Side-chain recognition of a single-stranded DNA-binding protein by an antibody Fv

The surface that the Fv covered on this single-stranded DNA-binding protein was made of short strands and adjoining loops. It was rich in arginine and lysine, with an exposed tryptophan and tyrosine and several acidic residues among them.

Target sequence: MKITITSQHVNEKHWEKQGRSGIIRTQEASAETPKFRQTVRLDLGKEPPYENGVYEYNLEDNVAVNRYGDFELPRKPTLVRVDKPAQGVQQPPKAA

Starting Fv: VH: QVQLVQSGAEVKKPGSSVKVSCKASGYDFTEYDIHWVRQAPGQGLEWIGWIDPFYDDFEYNEKFKGKATITADESTNTAYMELSSLRSEDTAVYYCARESLLYAFAYWGQGTLVTVSS VL: DIQMTQSPSTLSASVGDRVTITCRSSQSYTYSNGYTVIEWYQQKPGKAPKLLIYKVSSLASGVPARFSGSGSGTEFTLTISSLQPDDFATYYCFQEYNKIYTFGQGTKVEVK

In silico complex, binder last:
């Protein structure tokens, strides 16, 4: 799946729960397959936004099935930049 | 290898507070929730709460709301549980545990004994 | 609130016995797709709990085949088909629903 990022803007959604508060941080991107092209939001956690550019996201390499029987993707996607020289692929470690 | 290493045993006086640490290694700390579970001497297991280090979301067992505060510091890969207004009934072994895709408590810390006595 | 009640609280048994432990939840906590998050843990003195059974009846990796789980709705069982010396321990049932987590009070299996 091709991911195109054209904005450094970080959307912040504030939440409050039981006297504590926090911020959900997202970045807009365009996700494209042969079947669709749509705006998606990438969860940033506490990290800076992705650089503008074109990335590849391999869904089959990232998808798992959880204990509820649902398909689940990692909280941090492994995006590989493809419009510049390769900078290395990083995947979060997973315990089986 | 996934490891959870907890801080050492604590002896506290009634009315004080204690903060137990749980240092995680061998995985991306923000991918899985950390739980705290207590076991009083000769008693069963009690779930205290969980922390999501990615979204900073959390939940507590109603019994421990106002008693326990669970936090996480992703810069040090460490979860914390603080107990306030300690009483003798808070004497227990406190475990941290990590979820997995398949199990609620896949990996356990070694436990931390907190003793509350005058 | 999920409430989990185990029976019996203490069980005296001999090596070779068939042991059955029952866990009852206060109400049915099944997800809309039919999945129920019931787990069974074994604990020996001075050690952290060890997972035996997950998803009601699935055997965790490295757990002997003499352990089995069953049940649905509000009643779940752990069975040890032929008790071994290593099986004298305390057993806990556990349920999760909507990210709320509850243990049963435990069942101590001890030498008769």
């Amino acid at each position: 799946m091709k991911i195109t990022i054209t904005s450094q803007h970080v959307n912040e959604k504030h939440w409050e729960k039981q006297g504590r508060s926090g911020i959900i941080r997202t970045q807009e991107a365009s996700a494209e397959t042969p079947k669709f092209r749509q705006t998606v939001r990438l969860d940033l956690g506490k990290e800076p936004p992705y650089e503008n550019g074109v990335y590849e996201y391999n869904l089959e390499d990232n998808v798992a099935v959880n204990r509820y029987g649902d398909f689940e993707l990692p909280r941090k996607p492994t995006l590989v930049r493809v419009d510049k020289p390769a900078q290395g692929v990083q995947q979060p470690p997973k315990a089986a | 290898q996934v490891q959870l290493v907890q801080s050492g045993a604590e002896v506290k006086k009634p009315g004080s507070s204690v903060k137990v640490s749980c240092k995680a290694s061998g995985y991306d700390f923000t991918e899985y929730d950390i739980h705290w579970v207590r076991q009083a001497p000769g008693q069963g297991l009690e779930w205290i709460g969980w922390i999501d280090p990615f979204y900073d979301d959390f939940e507590y067992n109603e019994k421990f709301k106002g008693k326990a505060t669970i936090t996480a510091d992703e810069s040090t890969n460490t979860a914390y549980m603080e107990l306030s207004s300690l009483r003798s009934e808070d004497t227990a072994v406190y475990y941290c545990a990590r979820e997995s895709l398949l199990y609620a408590f896949a990996y356990w810390g070694q436990g931390t004994l907190v003793t509350v006595s005058s | 609130d999920i409430q989990m009640t185990q029976s019996p609280s203490t069980l005296s048994a001999s090596v070779g016995d068939r042991v059955t432990i029952t866990c009852r939840s206060s109400q049915s906590y099944t997800y809309s797709n039919g999945y129920t998050v019931i787990e069974w843990y074994q604990q020996k003195p001075g050690k952290a709990p060890k997972l035996l059974i997950y998803k009601v009846s699935s055997l965790a990796s490295g757990v002997p085949a003499r352990f089995s789980g069953s049940g649905s709705g509000t009643e779940f069982t752990l069975t040890i088909s032929s008790l071994q010396p290593d099986d004298f321990a305390t057993y806990y049932c556990f349920q999760e629903y909507n990210k709320i987590y509850t243990f049963g009070q435990g069942t101590k299996v001890e030498v008769k």

Residues are numbered sequentially along each chain, not by an antibody scheme. HC and LC mark the heavy and light chains, and unmarked residues belong to the target. All structures and effects were computed, and none was measured in a laboratory. Each trial was compared with the parent, the best design up to that point.

Trial 1 combined HC F54W and HC L101I. HC Phe54 lay against Asp43, Leu44, Gly45, Arg75 and Lys76, while HC Leu101 touched Asn66 and shared a backbone hydrogen bond with Arg67. The calculation favored the pair, which became the parent. The tryptophan covered the same residues, the isoleucine extended its packing to Ala64, Val65 and Glu72, and LC Glu96 gained a salt bridge to Arg67. A closer nonpolar fit probably helped, although neither substitution could be credited alone.

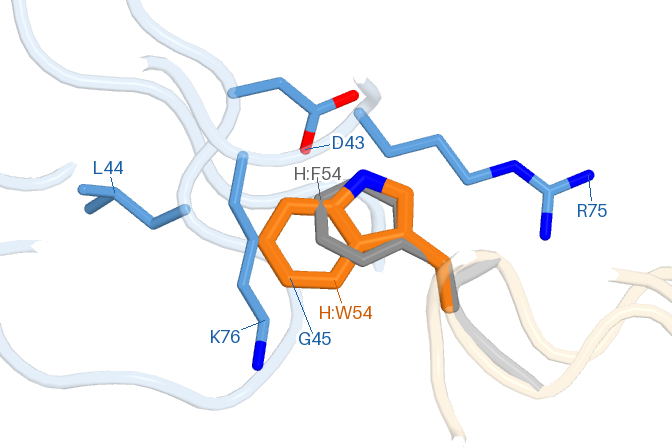
HC F54W beside Asp43, Leu44, Gly45, Arg75 and Lys76, with the old side chain gray, the new one orange and target residues blue. Only one of the repeated predictions is pictured each time, with dashes for its possible hydrogen bonds; the text follows the consensus of the predictions, so the two can differ.

In trial 2, HC I101Q replaced the isoleucine resting on Ala64, Val65, Asn66 and Glu72. This was predicted to be deleterious. Glutamine kept the backbone bond to Arg67 but none of the packing, and HC Glu31 lost contacts with Pro74 and Arg75. A flexible, polar side chain apparently suited this patch less than a compact hydrocarbon.

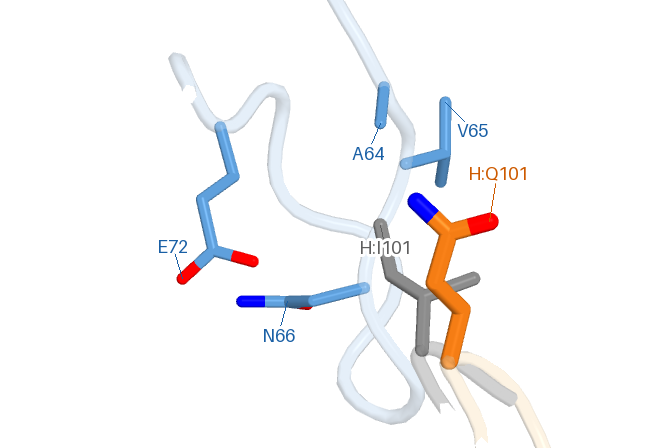
HC I101Q with Ala64, Val65, Asn66 and Glu72.

Trial 3 introduced HC D33T and HC D57I, at aspartates that formed salt bridges with Arg75 and Lys17, respectively. The variant was disfavored by the calculation. Threonine made no steady contact, isoleucine packed on Trp15 instead, and HC Phe58 lost its hold on Lys17. Leaving these basic residues with fewer polar partners was a plausible cost.

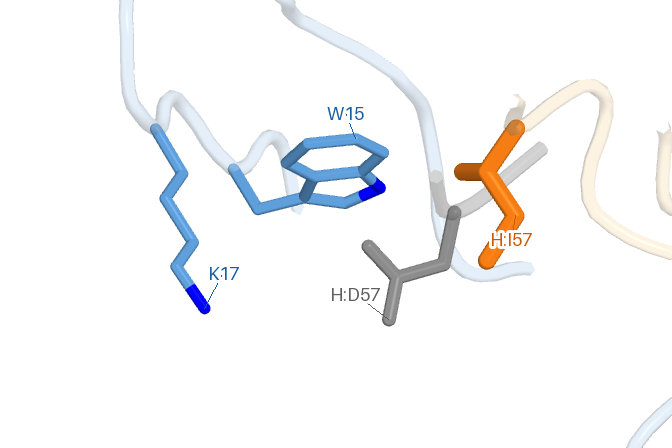
HC D57I with Trp15 and Lys17.

Trial 4 paired HC F58W with HC I101A. HC Phe58 packed on Lys17, Gln18 and Arg20 and bonded to Lys17 through its backbone; HC Ile101 covered Ala64 to Asn66 and Glu72. The predicted effect was deleterious. Tryptophan retained only Arg20, and alanine only Asn66 and the backbone bond to Arg67. One side chain may have been too bulky and the other too small.

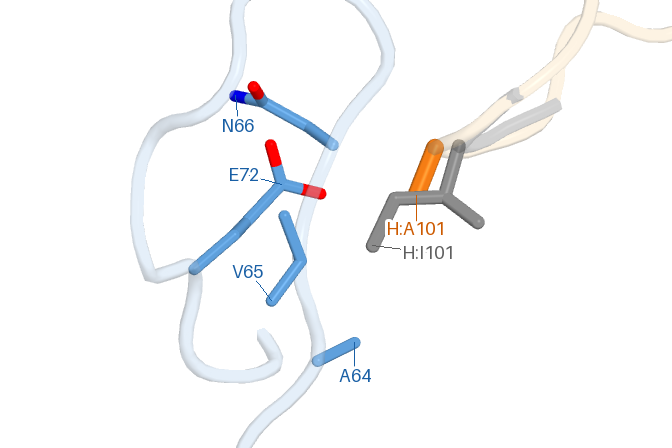
HC I101A with Ala64, Val65, Asn66 and Glu72.

In trial 5, HC D33N exchanged an aspartate salt-bridged to Arg75 for its amide. The substitution was predicted to be beneficial and was carried forward. Asparagine still hydrogen-bonded to Arg75, although some hydrogen bonds elsewhere were lost. The contacts did not explain the gain; possibly an amide was easier to bury, since HC Asp52 already offered that arginine a negative charge.

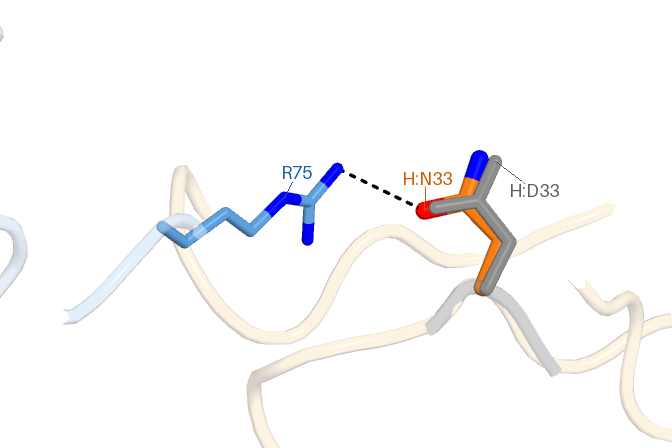
HC D33N with Arg75.

Trial 6 made HC Y32I, at a tyrosine that only grazed Arg75. The calculation disfavored it. Isoleucine had no steady contact, and packing was lost between HC Glu31 and Pro74 and Arg75, and between HC Asp28 and Lys76. The ring may have served mainly to support its own loop.

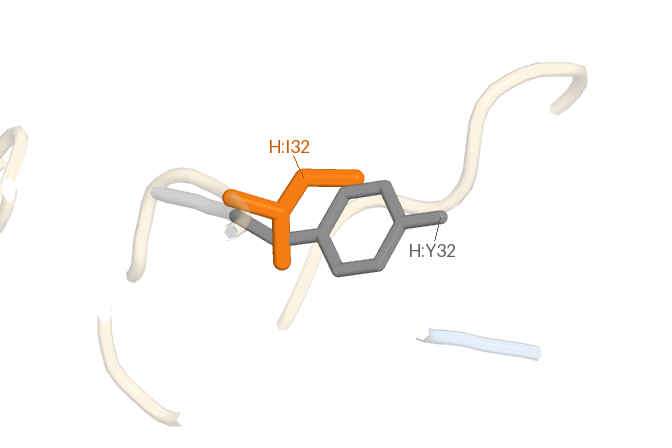
HC Y32I, with no target residue near enough to be drawn.

Trial 7 combined HC D56G and LC N33D. HC Asp56 formed a salt bridge with Lys46, and LC Asn33 hydrogen-bonded to the backbone of Tyr68. The pair was strongly disfavored by the calculation, and the complex could not be modelled reliably. With no contacts to inspect, a lost salt bridge, a looser loop and a new acid near Asp70 all remained possible causes.

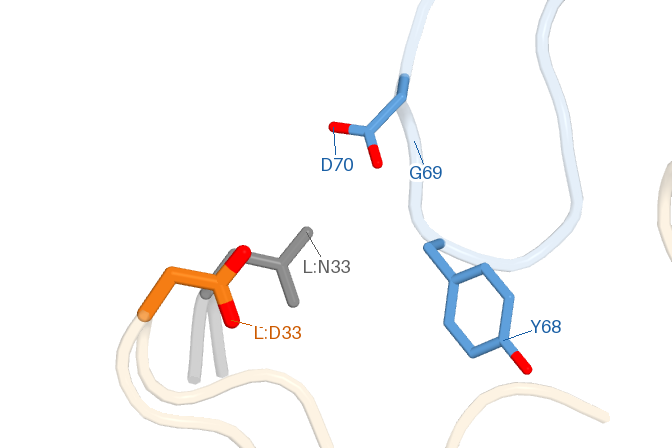
LC N33D with Tyr68, Gly69 and Asp70.

Trial 8 brought together HC D52N and LC Y31R. HC Asp52 was salt-bridged to Arg75, and LC Tyr31 packed on Tyr68. Predicted to be beneficial, this variant became the parent. Asparagine kept a hydrogen bond to Arg75. The arginine still packed on Tyr68, and added a hydrogen bond to its backbone and a salt bridge to Asp70. A long, basic side chain seemed well matched to that corner, but its contribution was not separated from the amide's.

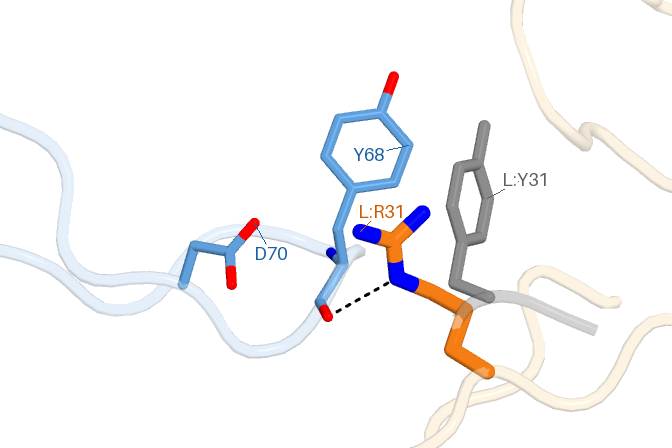
LC Y31R with Tyr68 and Asp70.

In trial 9, HC D28S removed an aspartate in marginal contact with Lys76. The predicted effect was neutral, and the parent was retained. Serine made no steady contact, suggesting that the aspartate had contributed little.

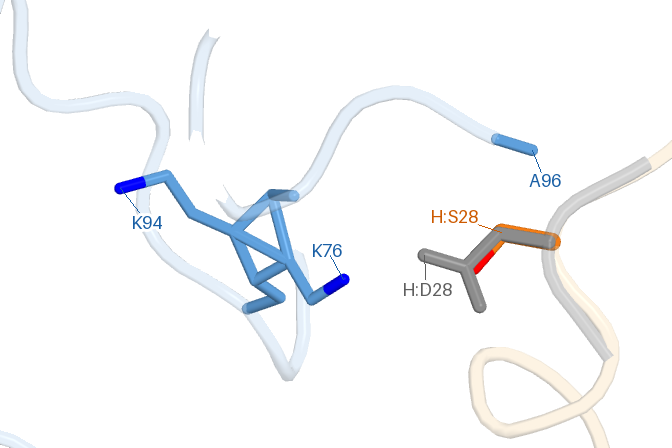
HC D28S with Lys76, Lys94 and Ala96.

Trial 10 combined HC Y32T and LC Y35P. HC Tyr32 brushed Arg75, whereas LC Tyr35 lay across Arg67, Tyr68 and Gly69. The result was predicted to be highly deleterious. Threonine still grazed Arg75, but HC Glu31 again lost contacts, and proline touched only Tyr68. Both loops may have been disturbed, one by losing its supporting ring and the other by proline's constrained backbone.

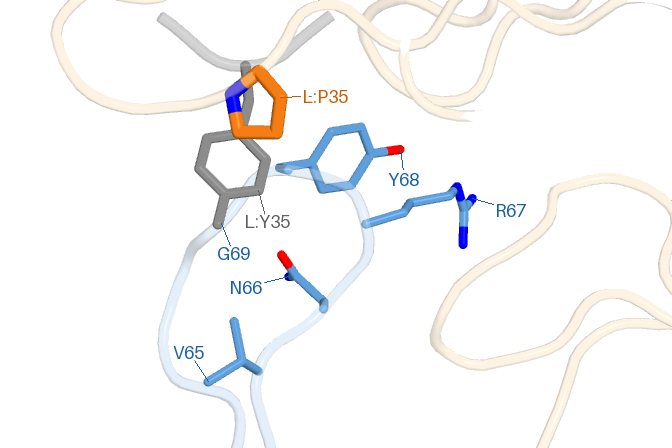
LC Y35P with the target segment from Val65 to Gly69.

Trial 11 made HC Y55S, where the tyrosine lightly touched Trp15, Ile23, Ile24 and Asp43. The calculation was essentially indifferent, so the parent stood. Serine only skimmed Trp15. The ring had evidently been near the target without fitting closely against it.

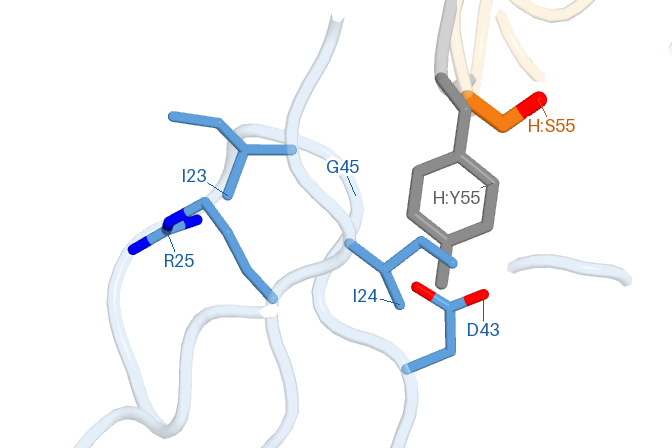
HC Y55S with Ile23, Ile24, Arg25, Asp43 and Gly45.

Trial 12 paired HC T30E with HC F58Y. HC Thr30 bonded to Arg75 through its backbone, and HC Phe58 packed on Trp15, Lys17, Gln18 and Arg20. The combination was disfavored by the calculation. Glutamate gained a salt bridge to Lys76 but came close to Glu47. Tyrosine added hydrogen bonds to Lys17 and Gln18 while giving up packing on Trp15 and Gln18. Repulsion or lost packing may have outweighed the new polar bonds.

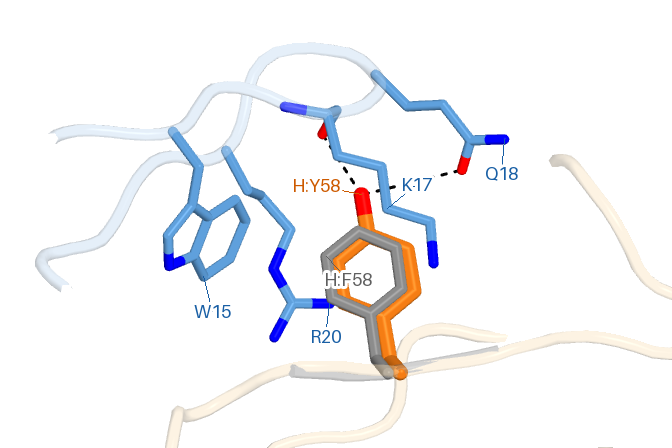
HC F58Y with Trp15, Lys17, Gln18 and Arg20.

Trial 13 combined HC D28S, at the aspartate grazing Lys76, with LC N98D, at an asparagine lacking steady contact. The pair was predicted to be neutral and was not kept. Neither new residue engaged the target, consistent with both positions being peripheral.

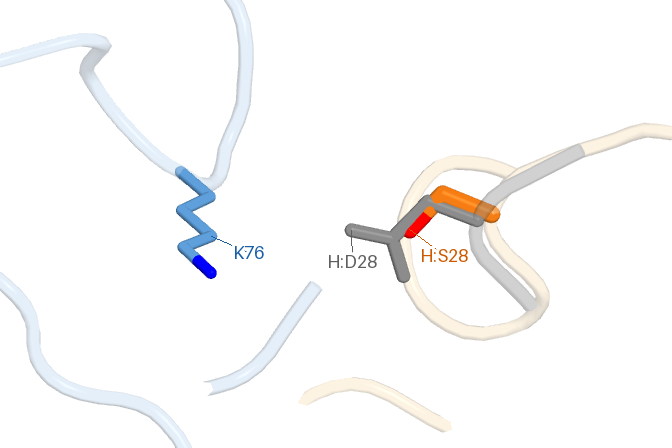
HC D28S with Lys76.

Trial 14 joined HC Y55S to LC I100V. The tyrosine made only glancing contacts, including Trp15 and Asp43, and the isoleucine made no steady ones. The calculation neither favored nor disfavored the variant, leaving the parent in place. Serine again skimmed Trp15 and valine stayed clear of the target, so little was probably lost.

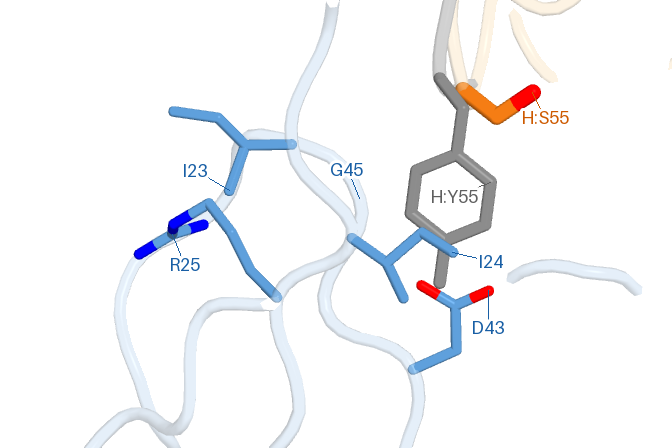
HC Y55S with Ile23, Ile24, Arg25, Asp43 and Gly45.

Trial 15 made LC I100V alone, shortening that same noncontacting isoleucine. It was predicted to be neutral and was not carried forward. Valine likewise had no steady partner, and the missing carbon seemed immaterial.

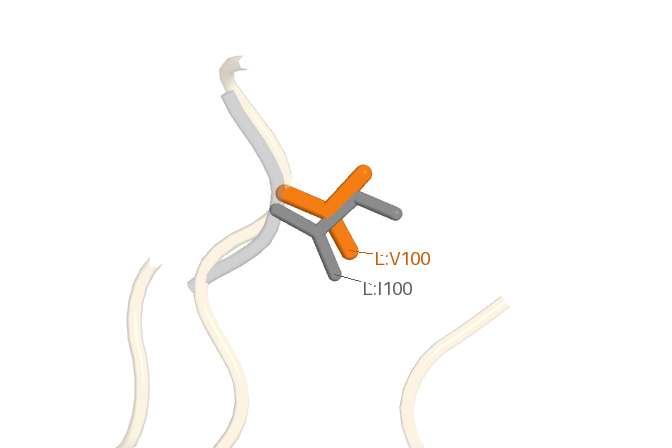
LC I100V, with no target residue near enough to be drawn.

Trial 16 introduced HC E31D and LC Y35D. HC Glu31 packed on Pro74 and Arg75 and hydrogen-bonded with Arg75 and Lys76, while LC Tyr35 covered Arg67 to Gly69. The calculation strongly disfavored the pair. HC Asp31 lost the packing and some hydrogen bonding to Arg75, LC Asp35 had no steady contact, and the salt bridge from HC Glu99 to Arg67 disappeared. The shorter side chains probably lacked the reach to hold these loops.

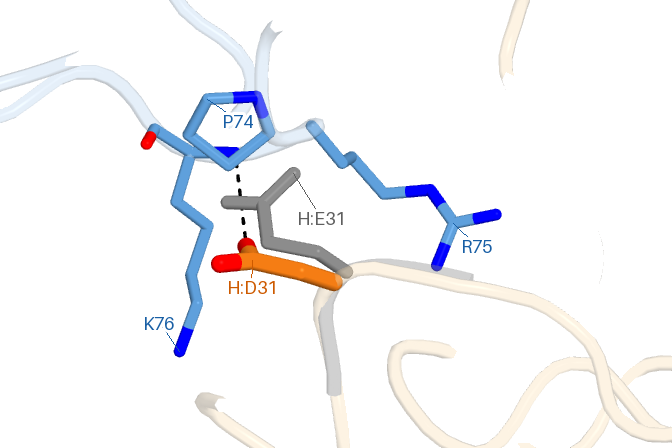
HC E31D with Pro74, Arg75 and Lys76, the old binder superposed on the new pose.

Trial 17 combined HC F58Y, at the ring against Trp15, Lys17, Gln18 and Arg20, with HC S100D, at a serine whose backbone bonded to Arg67. The prediction was severely deleterious, and no dependable pose emerged. HC Tyr58 had allowed a pose in trial 12, casting suspicion on the new acid beside HC Glu99, but the cause was not established.

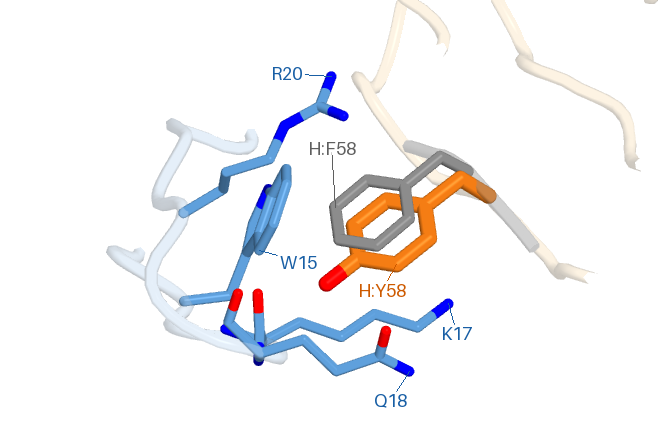
HC F58Y with Trp15, Lys17, Gln18 and Arg20, the variant superposed on the parent's pose.

Trial 18 paired HC D28Y with LC Y35Q. HC Asp28 grazed Lys76, and LC Tyr35 packed on Arg67, Tyr68 and Gly69. The net effect was predicted to be neutral, and the parent remained. The new tyrosine hydrogen-bonded to Glu47 and packed on Lys76, while glutamine retained Tyr68 and Gly69. Glutamine may have preserved enough coverage, or a gain at one site may have masked a loss at the other.

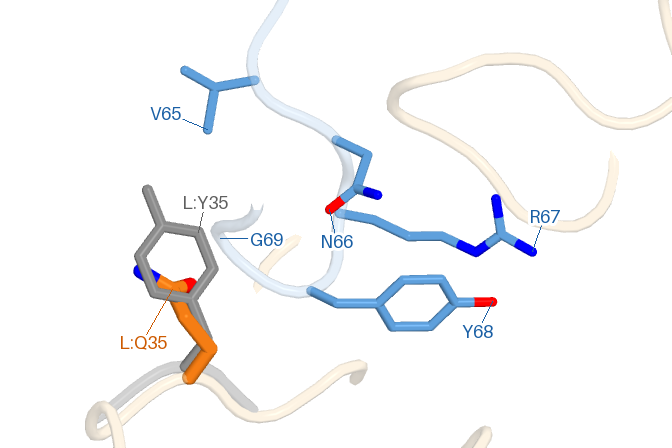
LC Y35Q with the target segment from Val65 to Gly69.

The best design overall came from trial 8 and carried HC D33N, HC D52N, HC F54W, HC L101I and LC Y31R. The calculation strongly favored it over the starting Fv and modelled its interface with confidence.

Final Fv: VH: QVQLVQSGAEVKKPGSSVKVSCKASGYDFTEYNIHWVRQAPGQGLEWIGWINPWYDDFEYNEKFKGKATITADESTNTAYMELSSLRSEDTAVYYCARESILYAFAYWGQGTLVTVSS VL: DIQMTQSPSTLSASVGDRVTITCRSSQSYTRSNGYTVIEWYQQKPGKAPKLLIYKVSSLASGVPARFSGSGSGTEFTLTISSLQPDDFATYYCFQEYNKIYTFGQGTKVEVK

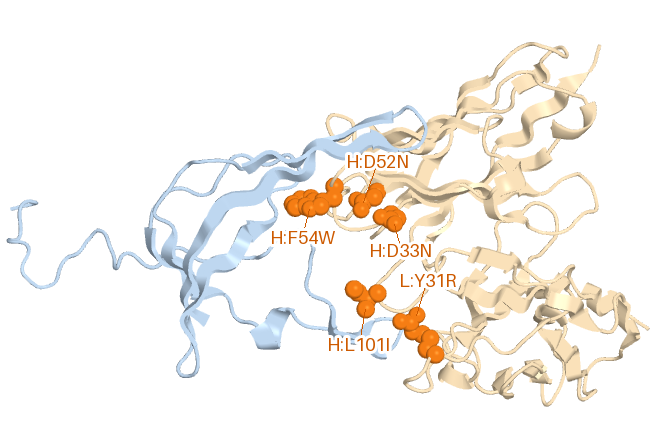
The final complex, with the target pale blue, the binder pale orange and side chains that differ from the start as orange spheres.

The predictions favored close fit and selective charge pairing on this basic surface. Around Arg75, the preferred design used neutral amides at HC positions 33 and 52, a broad aromatic ring in HC Trp54, and HC Glu31 with HC Tyr32 beside it. Along the segment from Asn66 to Glu72, it used the branched hydrocarbon of HC Ile101, a basic LC Arg31 reaching Asp70, and a side chain at LC position 35 long enough to cover Tyr68 and Gly69. Acidic residues remained opposite Lys17 (HC Asp57 and HC Glu59), Lys46 (HC Asp56 and HC Glu74) and Arg67 (HC Glu99 and LC Glu96), while HC Phe58 packed against Trp15, Lys17, Gln18 and Arg20.

Glutamine at HC position 101 and isoleucine at HC position 32 were each disfavored alone. Evidence from paired substitutions also argued, less directly, against enlarging HC Phe58, placing proline or aspartate at LC position 35, replacing HC Asp56 or HC Asp57, and adding acids at HC positions 30 and 100 or LC position 33. The substitutions tried at HC positions 28 and 55 and LC positions 98 and 100 appeared to be tolerated, with no predicted advantage.